# Refining a nanobody against an archaeal ribosomal protein

The target, a uL15/eL18 domain-containing protein from Candidatus Pacearchaeota: MNKVKIERKLRRKTDPSLVSTIITSKKNPAWIKISHIISGPRRRKIALNLDEISAQCKDGESVLVPGKVLGTGNLDKKLKIVALHFSESAREKLKKSKIEMLHIDEEMKKNPHAKDIKILTERK

The starting nanobody: QVQLVESGGGLVQAGGSLRLSCAASERTLSIYSMGWFRQAPGKEREFVAAIDLILGRTDYADSVKGRFTISRDNNKNTISLQMNSLKPEDTAVYYCAASSWLQPRRSESDYKHWGQGTQVTVSS

Co-folded model of the target and the binder:
């Protein structure tokens, strides 16, 4: 049994930035569901590559990944992507394509009522 | 994976009422709003009503506003459509749909999960 590994995961569960995001989103009724996802273990399972995001989206959409965005593949649609974390390769590709990237905190400030946001959690 | 099951359709005389229900087999990370669409013979499927599952915000097609009421049961992953003052023009197959958007959506292309439909027939 790998008890030490489980305990390390529990002790490393919270990053100060993530805790702040969870607290802020929990206080906002429109964002409470996102707060529940990112406060639990499901956020670690949510990691989407650019091609998976592209397959699920249309031009002009705002999409939120309550987890990580990774850099495999390409994204040729004009999107706004909101996430907790963007890998270095994802950031580089999205910058080259001039695709807007936001942290969840930034989006909550700009969009407190969560309008026109589609949530992506599943691979395609 | 997500299955939507409609119930409550049938035959009713003009001026009467029906209540449709739709249950989702599970509330996954991909369902944040639900709605009803309908399709009469020879016509395109059209929006009827939608509700978000977070705040309960609603939206209605003009043709049903004031006569139909969409509601949700947060504990049972169900929505209902109370249809009053029914007219022959309301005759159609009614479909339940579910979406990953955080607010009600009118476009059928925003809904990824669909029920099999239930027939509503309003006789004069």
């Amino acid at each position: 049994m790998n008890k030490v590994k489980i305990e390390r995961k529990l002790r490393r569960k919270t990053d100060p930035s993530l805790v702040s995001t969870i607290i802020t989103s929990k206080k906002n009724p429109a964002w409470i569901k996102i707060s529940h996802i990112i406060s639990g273990p499901r956020r670690r399972k949510i990691a989407l590559n650019l091609d998976e995001i592209s397959a699920q989206c249309k031009d002009g959409e705002s999409v939120l990944v309550p987890g990580k965005v990774l850099g495999t593949g390409n994204l040729d649609k004009k999107l706004k992507i909101v996430a907790l974390h963007f890998s270095e390769s994802a950031r580089e590709k999205l910058k080259k394509s001039k695709i807007e990237m936001l942290h969840i905190d930034e989006e909550m400030k700009k969009n407190p009522h969560a309008k026109d946001i589609k949530i992506l959690t599943e691979r395609k | 994976q997500v299955q939507l099951v409609e119930s409550g359709g049938g035959l009713v005389q003009a001026g009467g009422s029906l209540r449709l229900s739709c249950a989702a087999s599970e509330r996954t990370l991909s369902i944040y709003s639900m709605g009803w669409f309908r399709q009469a013979p020879g016509k395109e499927r059209e929006f009827v009503a939608a509700i978000d599952l977070i705040l309960g915000r609603t939206d209605y097609a003009d043709s049903v506003k004031g006569r139909f009421t969409i509601s949700r049961d947060n504990n049972k992953n169900t929505i209902s459509l109370q249809m009053n003052s029914l007219k022959p023009e309301d005759t159609a197959v009614y479909y339940c749909a579910a979406s990953s958007w955080l607010q009600p959506r009118r476009s059928e292309s925003d809904y990824k999960h669909w029920g099999q439909g239930t027939q509503v027939t309003v006789s004069s």

The site comprises a helical patch around target Ala30 and Lys33, and a loop and strand running from His113 to Lys124. The binder's CDR1 and CDR2 meet the helix, while CDR3 follows the strand. Numbering is sequential along each chain, not by an antibody scheme.

All structures and outcomes here are computed, not measured. Each mutant is made from, and compared with, the best design so far, called the incumbent.

## Mutant 1

Applied together, Ser30 to Lys, Leu102 to Phe and Ser109 to Gly are predicted to be highly detrimental to binding. In the incumbent, Leu102 rests against target Ala114, Ile117 and Ile119, Ser109 hydrogen-bonds to target Lys58, and Ser30 makes little contact. The mutant cannot be placed reliably. Phenylalanine may crowd the site, but the three effects are inseparable.

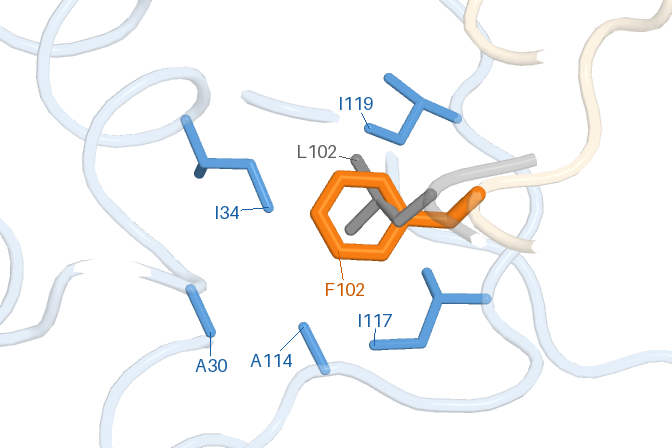
Leu102 to Phe near target Ala114, Ile117 and Ile119, with the old side chain gray, the new orange and target residues blue. Throughout, dashed lines are the polar contacts of just the one model drawn; the description keeps to bonds found in a majority of the models.

## Mutant 2

In a word, the prediction for Ser30 to Arg with Tyr32 to Phe is better. Serine only grazes target Thr121 and Glu122, whereas arginine forms a salt bridge with Glu122. Phe32 keeps tyrosine's contacts with target Lys33 and Ile119, so the hydroxyl seems dispensable. Either substitution could be responsible, and both enter the incumbent.

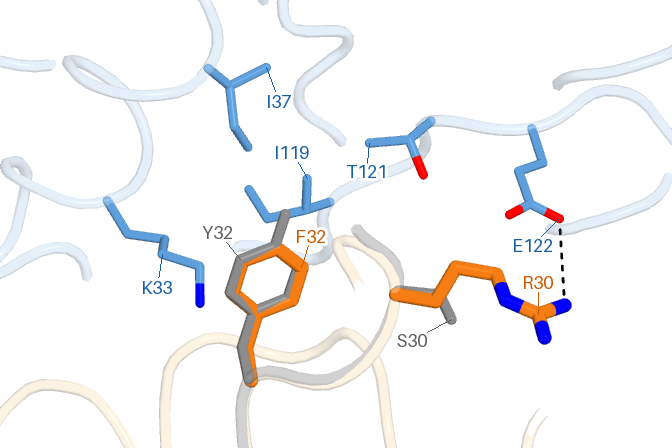
Tyr32 to Phe and Ser30 to Arg, with target Lys33, Ile119 and Glu122.

## Mutant 3

For the modelled complex, Leu55 to Arg with Leu102 to Met is strongly affinity-reducing. Arg55 still touches target Pro29 and Ala30, and Met102 adds target Ile34 and Ala114 to leucine's current partners. The contacts do not explain the loss, though a charge may suit the nonpolar Pro29 patch poorly.

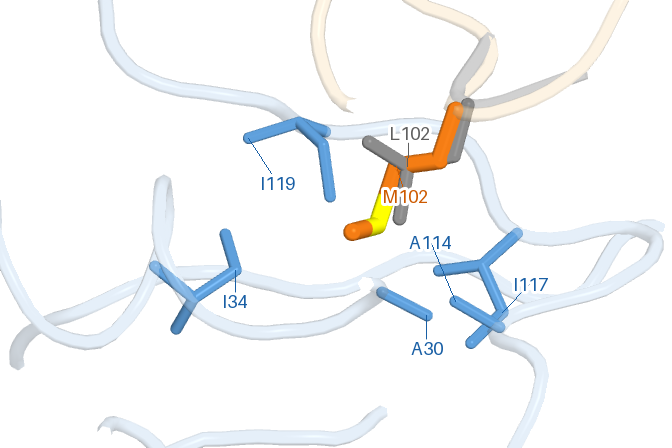
Leu102 to Met, with target Ile34, Ala114, Ile117 and Ile119.

## Mutant 4

Together, Arg57 to Glu, Ser100 to Asp and Ser109 to Asn are expected to harm binding severely. The original residues hydrogen-bond to the target's His113 backbone, Ile119 backbone and Lys58, respectively. With no dependable pose for the mutant, it is unclear which disturbance matters.

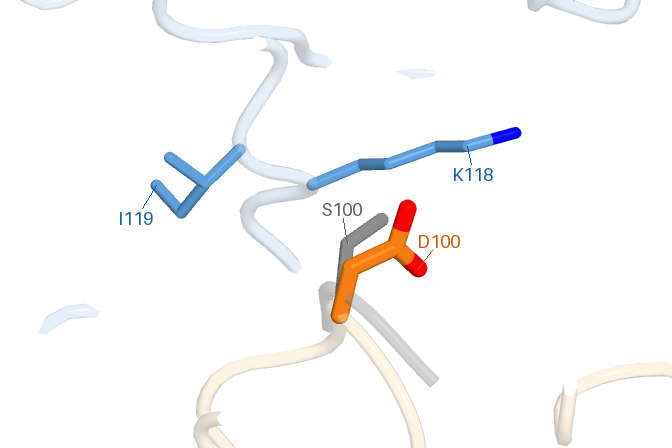
Ser100 to Asp beside target Lys118 and Ile119.

## Mutant 5

Leu102 to Arg is, in short, predicted to be much worse. Leucine lies against target Ile117 and Ile119, and its backbone bonds to Ile117. The mutant's placement is uncertain, plausibly because a long, charged side chain cannot settle among these hydrophobic groups.

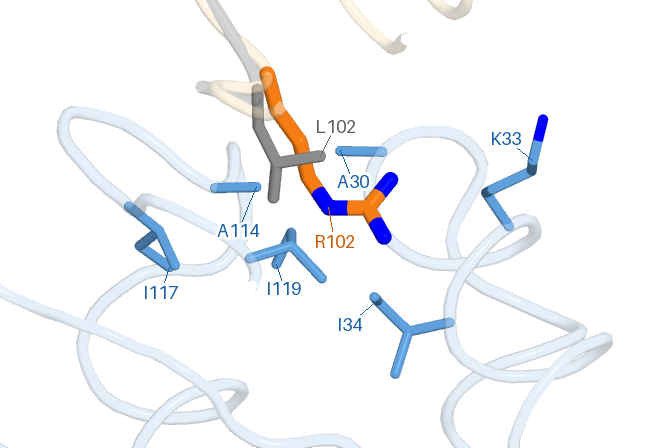
Leu102 to Arg laid onto the incumbent's pose, with target Ile34, Ile117 and Ile119.

## Mutant 6

In the computed complex, Gln103 to Arg is a sharply affinity-reducing change. Glutamine touches target Lys115 and hydrogen-bonds to both the backbone and side chain of Asp116. No convincing pose emerges with arginine, whose positive charge may be unwelcome beside Lys115.

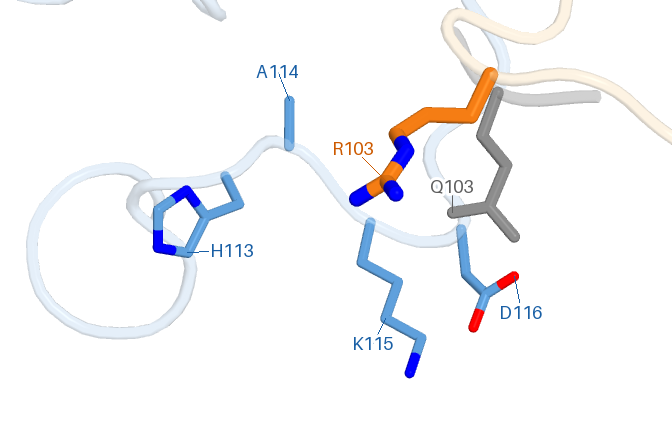
Gln103 to Arg near target Lys115 and Asp116.

## Mutant 7

Applied to this binder, Arg30 to Lys with Trp101 to Leu is predicted to be very damaging, leaving the pose unresolved. Lysine retains the charge that pairs with target Glu122, but leucine is much smaller than the ring spanning target Glu61, Asp116, Ile117 and Lys118. Losing tryptophan is the likelier cause, although it is not tested alone.

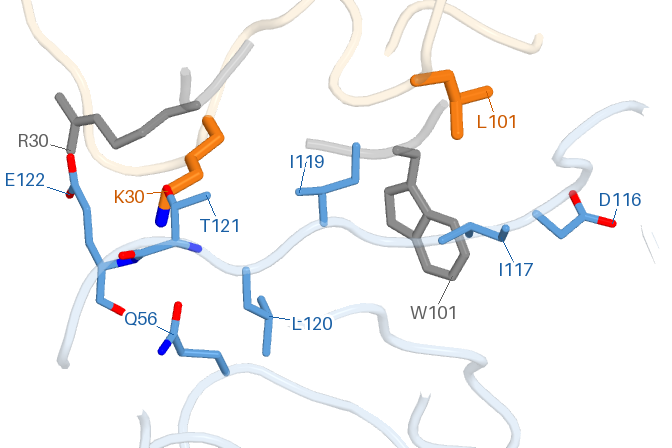
Trp101 to Leu and Arg30 to Lys, with target Asp116, Ile117 and Glu122.

## Mutant 8

The forecast for Leu29 to Val with Ser109 to Phe is far worse, and no trustworthy pose results. Valine may fall short of leucine's partners, target Ile37, Arg42 and Thr121. Phenylalanine lacks serine's hydroxyl for bonding to target Lys58. Either could account for the decline.

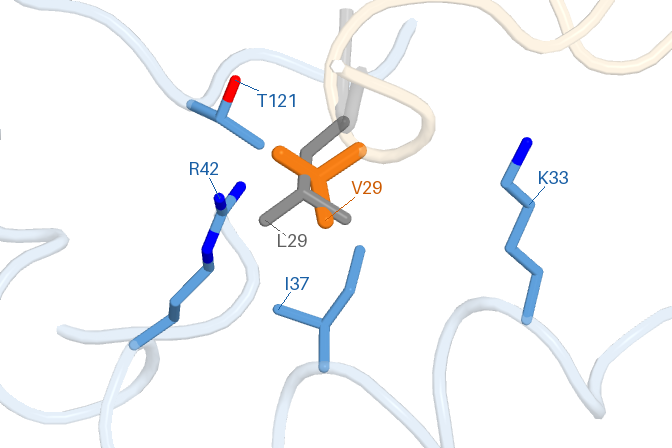
Leu29 to Val, with target Ile37, Arg42 and Thr121.

## Mutant 9

Arg57 to Tyr greatly reduces predicted affinity. Arginine hydrogen-bonds to the backbone of target His113, while the mutant has no well-defined position. Arginine's reach and hydrogen-bond donors probably matter here, as neither tyrosine nor the earlier glutamate reproduces them.

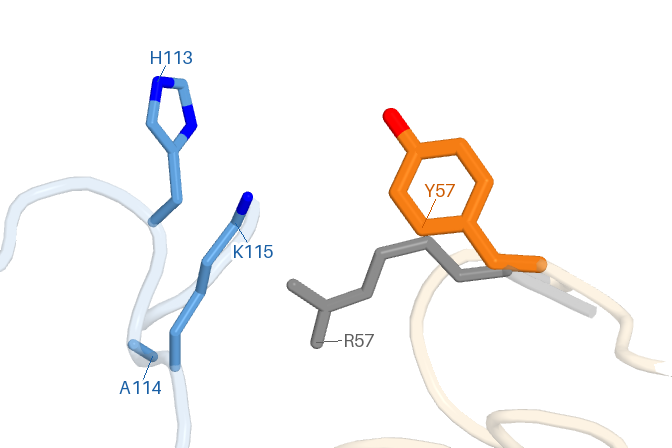
Arg57 to Tyr near target His113, Ala114 and Lys115.

## Mutant 10

Ile54 to Thr is predicted to be beneficial for binding. The incumbent's isoleucine touches only target Lys33. Threonine meets Ala30 as well, and binder Phe32 gains contact with target Ile37. The smaller side chain may let the loops sit closer to the helix. Thr54 is carried forward.

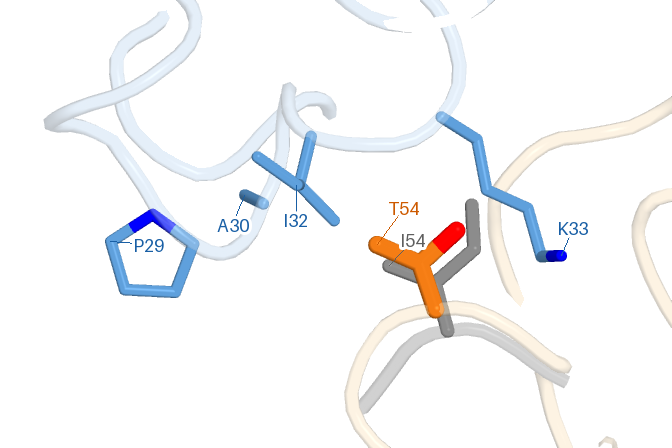
Ile54 to Thr beside target Ala30 and Lys33.

## Mutant 11

Summed up, Leu102 to Val is computed to be better. Valine keeps the backbone bond to target Ile117 and the contacts with Ile117 and Ile119, and adds Ala114. Binder Ile31 gains a backbone hydrogen bond to target Lys33, and Phe32 reaches target Ile34, although binder Thr54 and Gln103 lose some packing. A compact hydrophobic residue appears to fit best, and Val102 joins the incumbent.

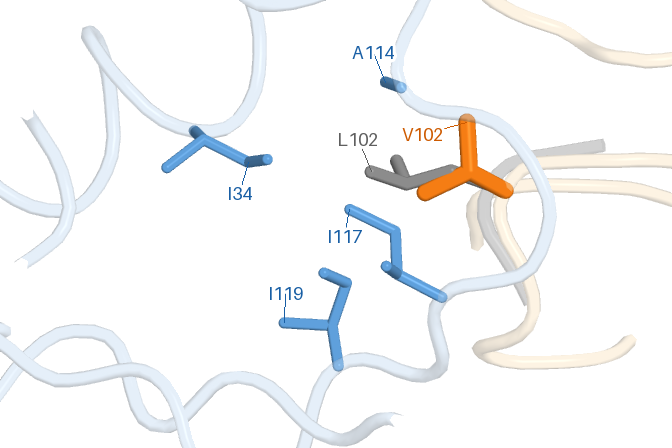
Leu102 to Val, with target Ala114, Ile117 and Ile119.

## Mutant 12

For the modelled complex, Ser100 to Trp is affinity-reducing. Tryptophan leans on target Lys118 and Leu120 and preserves the backbone pairing with Ile119, but serine's additional hydrogen bond to that residue disappears. Binder Phe32 also leaves target Ile34, while Gln103 regains packing against target Asp116. The rigid ring may shift the binder unfavorably.

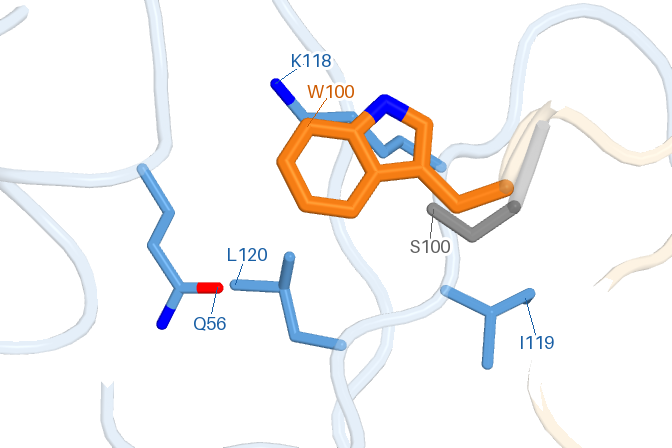
Ser100 to Trp near target Lys118, Ile119 and Leu120.

## Mutant 13

Applied together, Arg30 to Glu, Ser100 to Arg and Gln103 to Tyr are predicted to benefit binding. Arg100 keeps the backbone pairing with target Ile119 and trades serine's extra bond for one to target Gln56. Tyr103 still touches target Lys115 but loses the bond to Asp116. Elsewhere, binder Leu29 regains target Thr121, and binder Lys112 bonds to the backbone of target Lys124.

These gains apparently outweigh a lost salt bridge and two like-charge pairings, Glu30 with target Glu122 and Arg100 with target Lys118. No single substitution can be credited, and all three are kept.

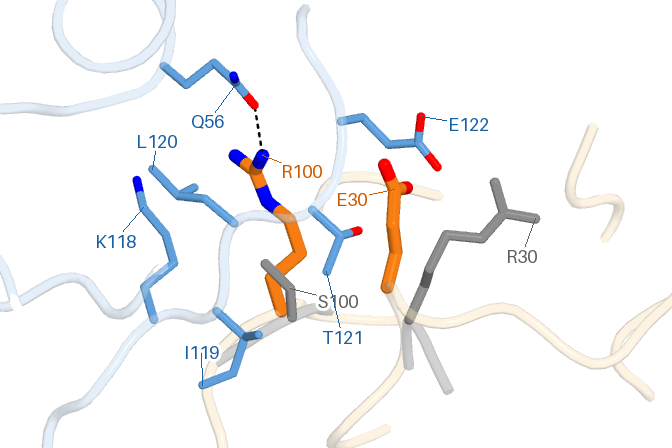
Ser100 to Arg and Arg30 to Glu, with target Gln56, Lys118 and Glu122.

## Mutant 14

In a word, Leu29 to Met is predicted to be neutral. Methionine retains target Ile37, Arg42 and Thr121 and extends to Ile46, without clear benefit. Either hydrophobic side chain seems adequate, and the incumbent keeps leucine.

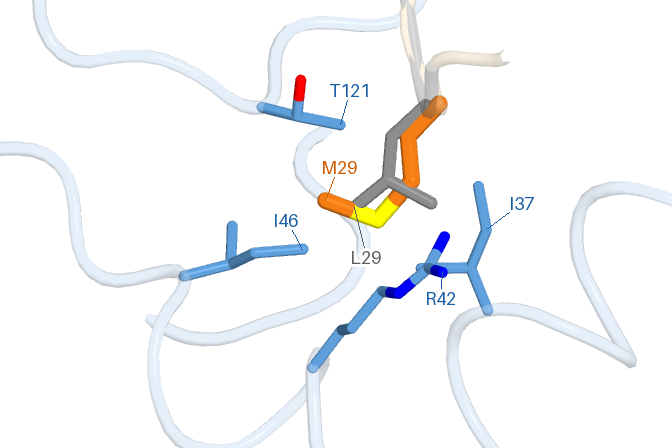
Leu29 to Met, with target Ile37, Arg42, Ile46 and Thr121.

## Mutant 15

In the computed complex, Leu55 to Asn lowers affinity substantially. Leucine covers target Pro29 and Ala30, which asparagine merely brushes, and binder Lys112 loses its bond to target Lys124. As the earlier arginine also hints, this patch probably prefers a nonpolar partner.

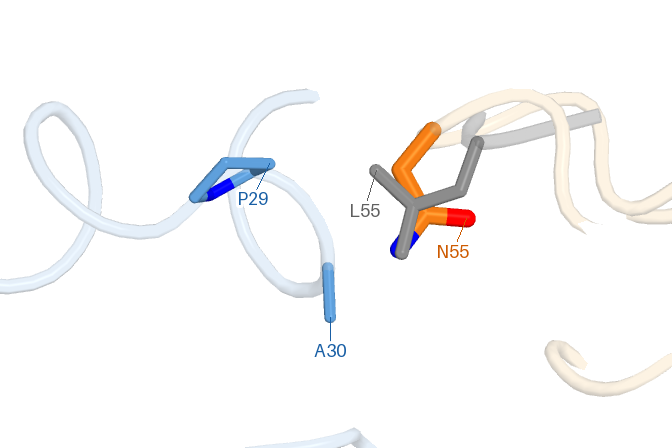
Leu55 to Asn beside target Pro29 and Ala30.

## What the target wants

Mutant 13 is the best design overall, with a confidently modelled interface and far better predicted binding than the start. It carries Glu30, Phe32, Thr54, Arg100, Val102 and Tyr103.

Final sequence: QVQLVESGGGLVQAGGSLRLSCAASERTLEIFSMGWFRQAPGKEREFVAAIDLTLGRTDYADSVKGRFTISRDNNKNTISLQMNSLKPEDTAVYYCAASRWVYPRRSESDYKHWGQGTQVTVSS

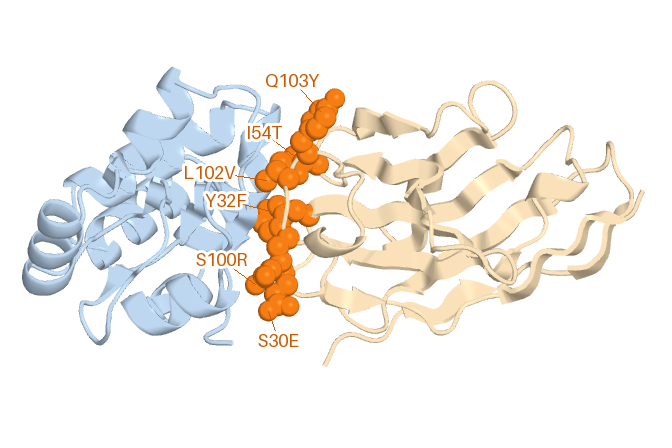
The final complex, with the target pale blue, the binder pale orange and side chains that differ from the start as orange spheres.

The predictions favor a CDR3 whose backbone pairs with target Ile117 and Ile119 through binder positions 102 and 100, with a compact hydrophobic residue at 102. Along the helix, they favor leucine or methionine at binder position 29, an aromatic ring at 32, a small threonine at 54 and leucine at 55. Arg57 is worth keeping for its bond to target His113. Trp101 and Ser109 also appear useful, though they are only changed in combination. Position 30 tolerates either charge.

The predictions argue against arginine at binder positions 102 and 103, tyrosine at 57, tryptophan at 100 and asparagine at 55. Extra contacts alone do not ensure a better design.